User: How does this antibody Fv sit on its target, a fimbrial protein from Xanthomadaceae's family, Xanthomonadaceae?

Target: MFLTASVLIAMSGPADALQWFSGRVTSIEATYMPARIPFRLSEGNTACPIGKALNWANPSVDNNKAIYAALMTSLTTGKRINFVIEDNDVTCTGRFIYLED

Starting design: VH: QVQLVQSGAEVKKPGSSVKVSCKASGGSFKFSIFSWVRQAPGQGLEYLGYILVMIGFERYNQKFKGRVTITADKSTSTAYMELSSLRSEDTAVYYCARTLLGKKGSSAFAYWGQGTMVTVSS VL: DVVMTQSPLSLPVTLGQPASISCRSSQSLLSSNGNTYLYWFQQRPGQSPRRLIYKVSNRASGVPDRFSGSGSGTDFTLKISRVEAEDVGVYYCMQTLQFPNTFGQGTKLEIK

The predicted pose of the binder on its target:
Amino acid sequence: MFLTASVLIAMSGPADALQWFSGRVTSIEATYMPARIPFRLSEGNTACPIGKALNWANPSVDNNKAIYAALMTSLTTGKRINFVIEDNDVTCTGRFIYLED
Amino acid sequence: QVQLVQSGAEVKKPGSSVKVSCKASGGSFKFSIFSWVRQAPGQGLEYLGYILVMIGFERYNQKFKGRVTITADKSTSTAYMELSSLRSEDTAVYYCARTLLGKKGSSAFAYWGQGTMVTVSS
Amino acid sequence: DVVMTQSPLSLPVTLGQPASISCRSSQSLLSSNGNTYLYWFQQRPGQSPRRLIYKVSNRASGVPDRFSGSGSGTDFTLKISRVEAEDVGVYYCMQTLQFPNTFGQGTKLEIK
């Protein structure tokens, strides 16, 4: 009975120019914690095709720790995440992320 | 295609509340942002806030903090804006606007409701 | 809040002549991802706003090619190459880079 790991520290930036895709987490790079979390999903989109490293890098260390736990949950359980980026952001840096069954 | 139909005009007394609805058809309601904008008579546009439906995240213009509530009901494909503690200066046309989110990009502020006139008078 | 300043606020134009509307922001609208979050809307008399231009220079679907947007950083322009009678209305710029979204004061375009 754990709450979803959707963590919503509102990041600065537009809410009106977003795109999304979903997949299972296939790899997580723990090396750069707590500053950022490179990871990969089983699916992608045009800006962020399969195999390209996705990134989570919030100024809040606590947010990054919470998102790391959400990504590990997807990696270990196979639950899909929804990854939301700014339109055509080829740095593939997340704006919002949540687990969905 | 995509259409937004808002509830009808309302006349309210100061101190009361109003709840405006915005019924959406077409597109994915879940992958939408609903924004609310108002326009006082003869004045410009003012942004109230939004809801990102898929995660239930709302954000409000601090000018209205404590008085505005934005919600969405996925079962009826309807977004709502409620404004409490009404004052005469809240008299305006209230618009909903919709952004559709897609895998290849978004259609930011692409669709607008017809507007709902809210008149606050004693 | 980001302040958006339009000029002119009133724009009488002769039919068939060009029109130009300026919009300035109190800070840069350029995001770290390379996008510039500046939009233009048209509001015809008695109607809801209609999106004309998104992200500085991209025309929305159904918008005639006589409308164009340009600019960067803090300084932006909407141009109409040949004004037609249907172009009467109020034009607003809007930024979405920093919440809350903010609009310019509006420019009322009317035919002389």

Advisor: The structures and binding changes described here are computational predictions, not observations. Numbering is sequential along each chain, with no antibody scheme applied.

In CDR-H3, heavy-chain residues 101 to 104 use their backbone to hydrogen-bond with target Gln19, Trp20 and Asn45. Heavy-chain Phe31 rests against target Trp20, while heavy-chain Leu52, Met54 and Ile55 cover a hydrophobic patch of strand residues: target Val84, Phe96 and Tyr98. The light chain meets the target around Pro14, Asp16, Glu86 and Asp87.

User: Heavy-chain Lys103 lies against target Trp20, and its backbone bonds to target Asn45. I'm deciding whether to order Lys103→Ile. Does it bind better or worse than the start?

Advisor: Worse; predicted binding drops. No reliable pose emerges, so the new contacts are unknown. A short, beta-branched side chain may suit this loop position poorly.

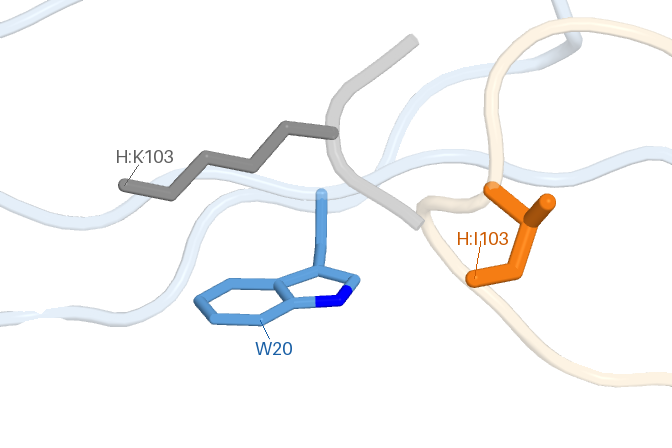
Heavy-chain Lys103→Ile is overlaid on the earlier pose near target Trp20, with the old side chain gray, the new one orange and the target blue. Dashes in these pictures mark polar contacts in a single prediction; a bond that most other predictions lack is treated as absent in the text.

User: Heavy-chain Ser106 touches target Ala17 and hydrogen-bonds to target Asp87. Is Ser106→Asp worse at binding than the running best?

Advisor: Yes, it is predicted to be worse. The variant cannot be placed confidently, though repulsion between the new carboxylate and target Asp87 is a plausible cause.

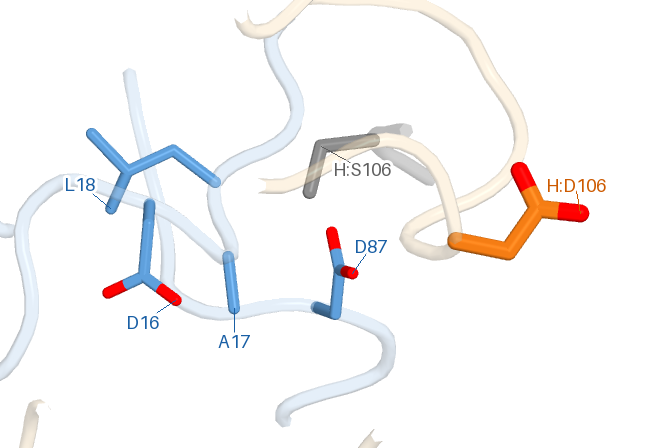
Heavy-chain Ser106→Asp is overlaid on the earlier pose near target Ala17 and Asp87.

User: Heavy-chain Lys104 bonds through its backbone to target Gln19. Does Lys104→Asn leave binding unchanged?

Advisor: No, computed binding goes up, making this the running best. Asparagine keeps that bond and adds hydrogen bonds to the backbone and side chain of target Thr46. Its short amide, both donor and acceptor, seems well matched to that loop, although light-chain Ser31 loses its bond to target Glu86.

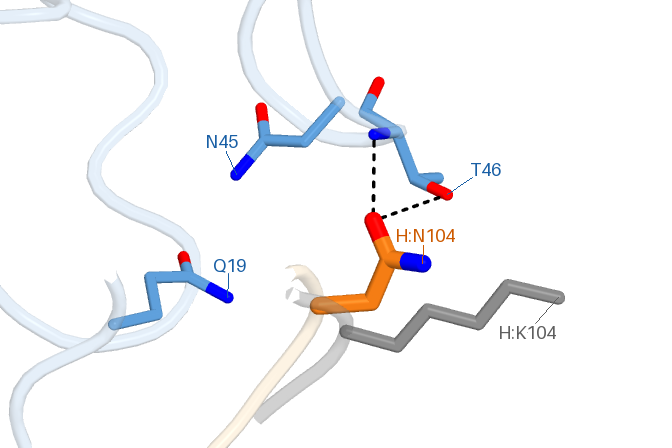
Heavy-chain Lys104→Asn is shown with target Gln19, Asn45 and Thr46.

User: Heavy-chain Leu52, in CDR-H2, leans on target Phe96. Is Leu52→Phe a stronger or weaker binder than the running best?

Advisor: Neither, it is modelled about on par, so leucine stays. The ring contacts target Leu18 as well as Phe96, suggesting that this patch has room for extra bulk without rewarding it.

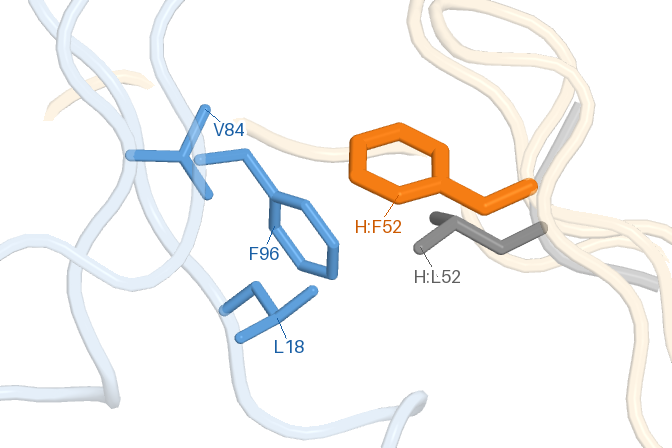
Heavy-chain Leu52→Phe is shown with target Leu18, Val84 and Phe96.

User: Heavy-chain Lys30 forms a salt bridge with target Glu100, and heavy-chain Gly102 pairs backbones with target Trp20. Light-chain Ser31 grazes target Glu86, and light-chain Tyr37 covers target Pro14 and Ala17. Would heavy-chain Lys30→Gly and Gly102→Asp with light-chain Ser31→Thr and Tyr37→Trp be a step backward?

Advisor: Yes, predicted binding worsens. With no trustworthy pose and four simultaneous mutations, the cause cannot be singled out.

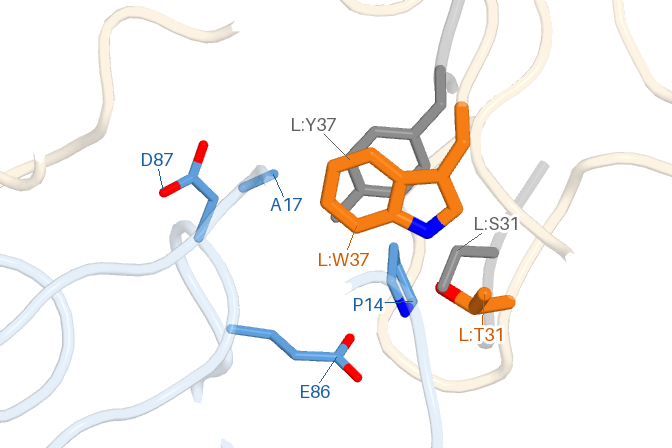
Light-chain Tyr37→Trp and Ser31→Thr appear with target Pro14, Ala17 and Glu86.

User: Heavy-chain Ile55 touches target Phe96, and heavy-chain Phe57 has no steady partner. Heavy-chain Lys103 now meets target Gln19, Phe21, Gly44 and Asn45, while heavy-chain Ala108 brushes target Asp16. If the binder carried Ile55→Pro, Phe57→Asp, Lys103→Tyr and Ala108→Ser, would binding get stronger?

Advisor: No, it is expected to stay about the same, and the set is not kept. Proline still meets target Phe96, tyrosine holds target Phe21, Gly44 and Asn45, and the other two make little contact. Largely preserved contacts may explain the tie.

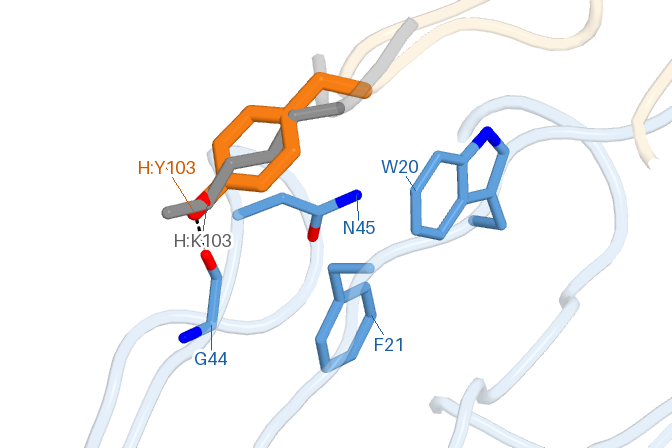
Heavy-chain Lys103→Tyr appears with target Phe21, Gly44 and Asn45.

User: Heavy-chain Ile33, in CDR-H1, only just reaches target Ala15 and Asp16. I'm considering ordering Ile33→Val. Does it bind better or worse than the running best?

Advisor: Better; predicted binding improves, and valine is carried forward. It merely grazes target Ala15, and no contacts are gained elsewhere, so the contacts do not explain the improvement.

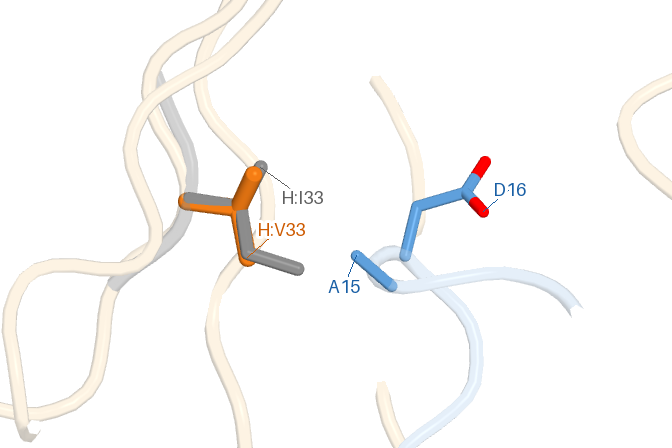
Heavy-chain Ile33→Val is shown with target Ala15 and Asp16.

User: Heavy-chain Lys103 contacts target Phe21, Gly44 and Asn45. Is Lys103→Arg worse than the running best?

Advisor: No, it is computed to be equivalent, so lysine stays. Arginine keeps those partners and adds a salt bridge to target Glu43. The cost of stripping water from the charges may offset their attraction.

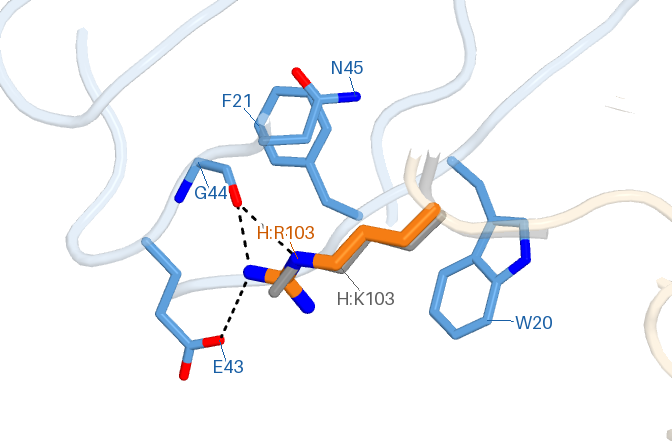
Heavy-chain Lys103→Arg appears with target Phe21, Glu43, Gly44 and Asn45.

User: Heavy-chain Leu52 now sits against target Leu18 and Phe96. Does Leu52→Val leave binding unchanged?

Advisor: No, modelled binding goes down. Valine loses both contacts and only skims target Ala15. Since phenylalanine is tolerated, this position probably needs at least leucine's reach.

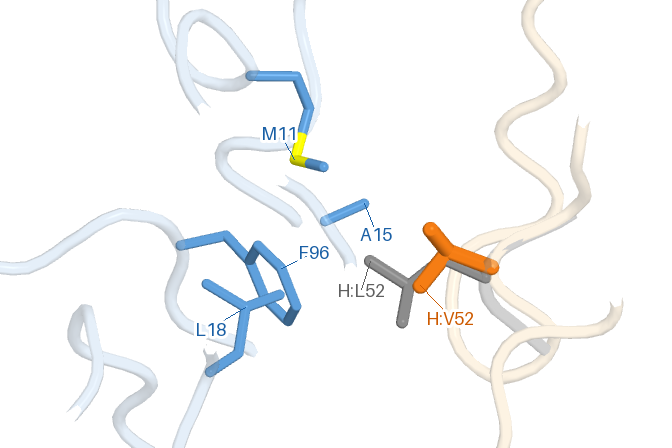
Heavy-chain Leu52→Val is shown with target Ala15, Leu18 and Phe96.

User: Heavy-chain Phe31 and Ala108 rest on target Trp20 and Asp16, respectively. Heavy-chain Lys103 holds target Phe21, Gly44 and Asn45, and heavy-chain Gly105 skims target Leu18, Gln19 and Asp87. Is a variant with Phe31→Trp, Lys103→Trp, Gly105→Thr and Ala108→Asn stronger or weaker?

Advisor: Far weaker, by prediction. Heavy-chain Trp31 spreads onto target Asn82 and Val84, and heavy-chain Asn108 bonds to target Asp16's backbone. However, hydrogen bonds to target Gly44, Glu86 and Asp87 disappear. Added bulk may shift CDR-H3, though no single mutation can be blamed.

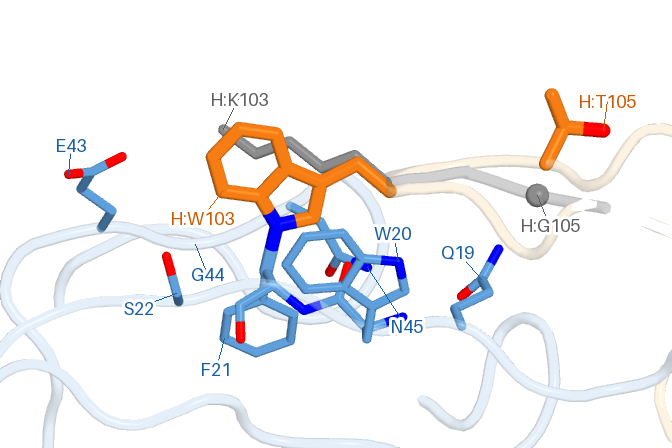
Heavy-chain Lys103→Trp and Gly105→Thr appear with target Gln19, Phe21, Gly44 and Asn45.

User: Light-chain Tyr37, in CDR-L1, covers target Pro14 and Ala17 and hydrogen-bonds to target Glu86. Would Tyr37→Glu be a step backward?

Advisor: No, the prediction is more like standing still, and tyrosine stays. Glutamate loses the bond and scarcely reaches target Pro14 and Ala17, suggesting that the ring's contacts contribute little overall.

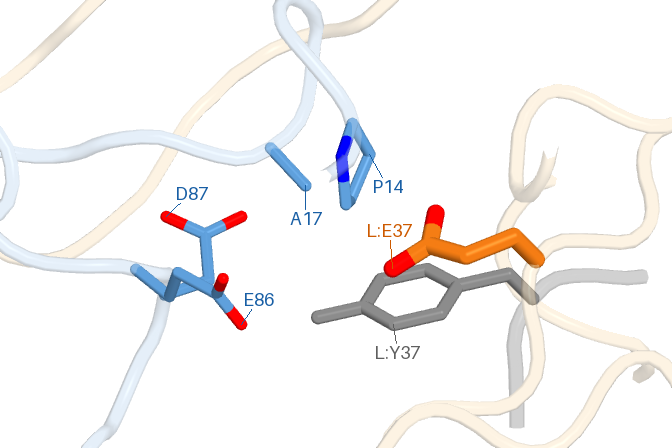
Light-chain Tyr37→Glu is shown with target Pro14, Ala17 and Glu86.

User: Heavy-chain Phe31 and Gly102 meet target Trp20, heavy-chain Ile55 meets target Phe96 and Tyr98, and heavy-chain Ala108 meets target Asp16. With Phe31→Arg, Ile55→Val, Gly102→Ser and Ala108→Ile, would binding get stronger?

Advisor: No, it is expected to weaken instead. Each position keeps its partners, but heavy-chain Leu101 and Lys103 lose hydrogen bonds to target Trp20 and Gly44, respectively. Together, the mutations may unsettle CDR-H3.

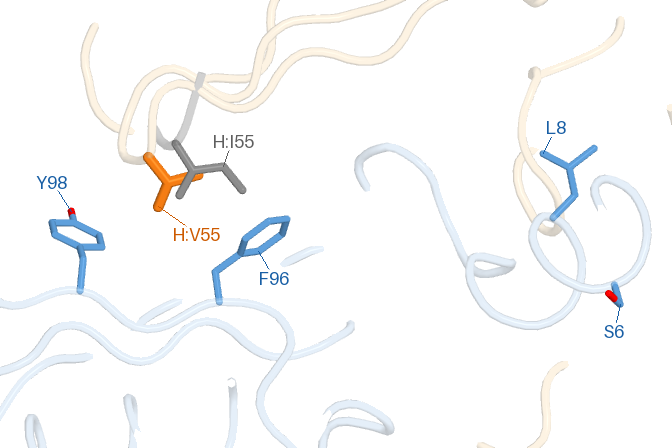
Heavy-chain Ile55→Val appears with target Phe96 and Tyr98.

User: Heavy-chain Leu52 and Ile55 together cover target Leu18, Phe96 and Tyr98. Heavy-chain Gly102 bonds to target Trp20, and heavy-chain Phe109 touches target Asp16. Before I order it, does a variant with Leu52→Val, Ile55→Leu, Gly102→Ile and Phe109→Tyr bind better or worse?

Advisor: Far worse; predicted binding drops sharply. Heavy-chain Ile102 and Tyr109 keep the old contacts, but packing on the hydrophobic patch thins, and backbone groups of target Met11, Asp16 and Gly44 lose hydrogen bonds. Leu52→Val is unfavorable alone and likely contributes; the others' shares are unknown.

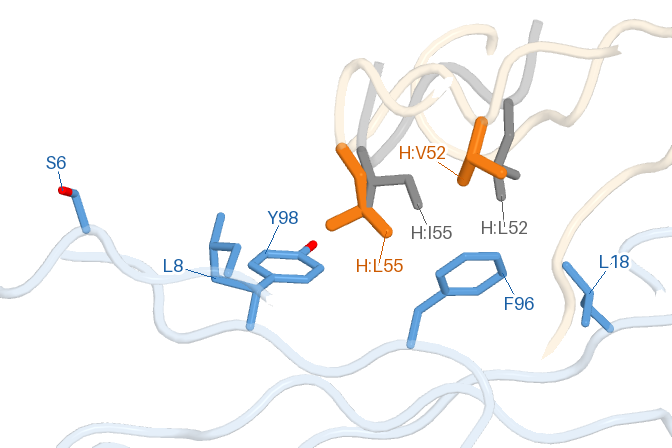
Heavy-chain Ile55→Leu and Leu52→Val are shown with target Leu18, Phe96 and Tyr98.

User: Heavy-chain Lys30 pairs with target Glu100, heavy-chain Ile55 covers target Phe96 and Tyr98, and heavy-chain Lys103 holds target Phe21, Gly44 and Asn45. Light-chain Ser31 bonds to target Glu86. Is heavy-chain Lys30→Thr, Ile55→Pro and Lys103→Arg plus light-chain Ser31→Tyr worse than the running best?

Advisor: No, it is predicted to be better, and all four mutations are carried forward. Threonine gives up the salt bridge, proline retains target Phe96, and arginine adds a bridge to target Glu43. Tyrosine still bonds to target Glu86 while lying against target Gly13 and Pro14. Aromatic rings often pack well on proline, which may help here. Lys103→Arg alone makes no clear difference, and the other mutations are not isolated, so the credit belongs to the set.

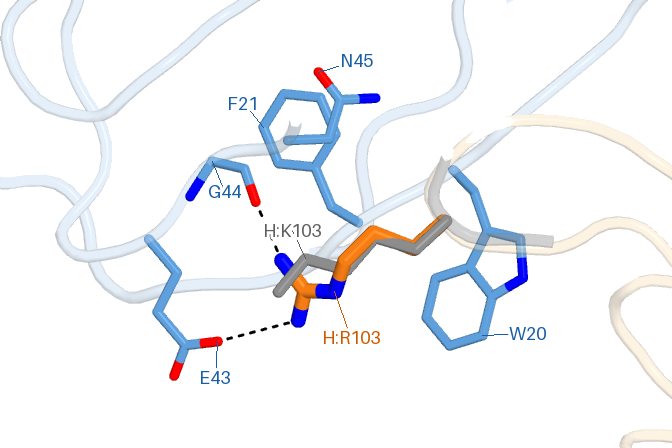
Heavy-chain Lys103→Arg is shown with target Phe21, Glu43 and Asn45.

User: Heavy-chain Met54 lies across target Phe96 and Tyr98. Does Met54→Ile leave binding unchanged?

Advisor: Yes, computed binding is essentially unchanged, and methionine stays. Isoleucine keeps only target Tyr98, perhaps enough because neighboring heavy-chain residues already cover target Phe96.

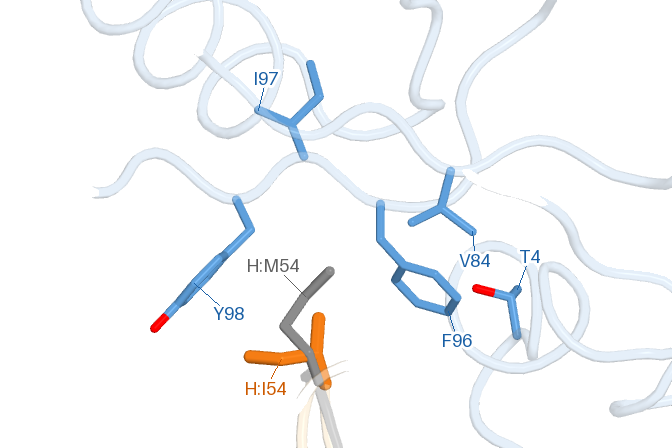
Heavy-chain Met54→Ile appears with target Phe96 and Tyr98.

User: Heavy-chain Thr99, at the base of CDR-H3, lightly brushes target Asp16. Is Thr99→Lys stronger or weaker than the running best?

Advisor: It is modelled as far weaker. Lysine presses against target Asp16 and bonds to the backbones of target Asp16 and Leu18. Meanwhile, heavy-chain Val33 loses its packing against target Ala15, and heavy-chain Asn104 loses its bond to target Thr46's backbone. Crowding a long, charged side chain in here may cost more than its new bonds repay.

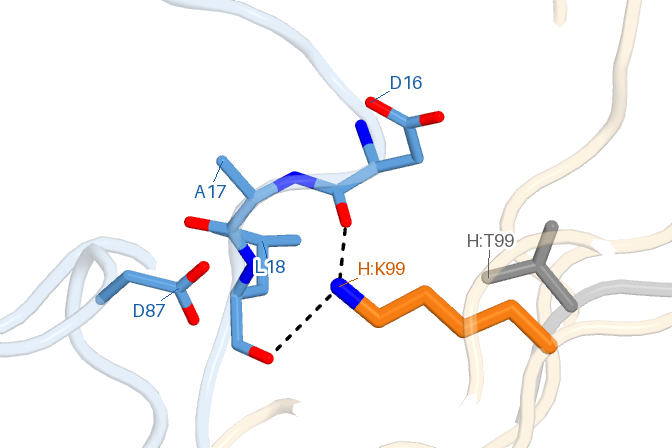
Heavy-chain Thr99→Lys is shown with target Asp16, Ala17 and Leu18.

User: Which design is best overall, and what does this target want from a binder?

Advisor: The best carries heavy-chain Lys30→Thr, Ile33→Val, Ile55→Pro, Lys103→Arg and Lys104→Asn with light-chain Ser31→Tyr. It is predicted to bind far better than the start, with moderate confidence in the modelled interface.

Final design: VH: QVQLVQSGAEVKKPGSSVKVSCKASGGSFTFSVFSWVRQAPGQGLEYLGYILVMPGFERYNQKFKGRVTITADKSTSTAYMELSSLRSEDTAVYYCARTLLGRNGSSAFAYWGQGTMVTVSS VL: DVVMTQSPLSLPVTLGQPASISCRSSQSLLYSNGNTYLYWFQQRPGQSPRRLIYKVSNRASGVPDRFSGSGSGTDFTLKISRVEAEDVGVYYCMQTLQFPNTFGQGTKLEIK

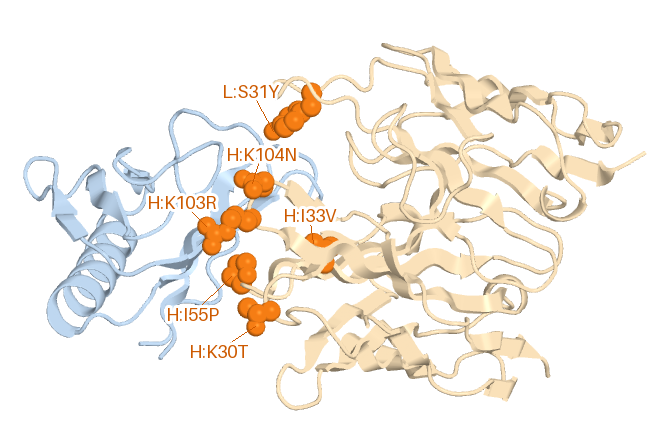
The final complex shows the target in pale blue and the binder in pale orange, with side chains that differ from the start as orange spheres.

The predictions favor a CDR-H3 whose backbone, at heavy-chain positions 101 to 104, bonds to target Gln19, Trp20 and Asn45. Heavy-chain 104 benefits from asparagine's short amide facing target Thr46, and heavy-chain 103 suits a long side chain such as lysine or arginine beside target Phe21.

They also favor hydrophobic cover over target Leu18, Phe96 and Tyr98, with leucine or phenylalanine at heavy-chain 52 and some latitude at 54 and 55. Valine is preferred to isoleucine at heavy-chain 33. Tyrosine at light-chain 31, against target Pro14, is supported only as part of a combination.

On the heavy chain, the predictions argue against valine at 52, lysine at 99, isoleucine at 103 and aspartate at 106. Every variant replacing heavy-chain Gly102 also fares worse, though always alongside other mutations, so keeping glycine is the cautious choice.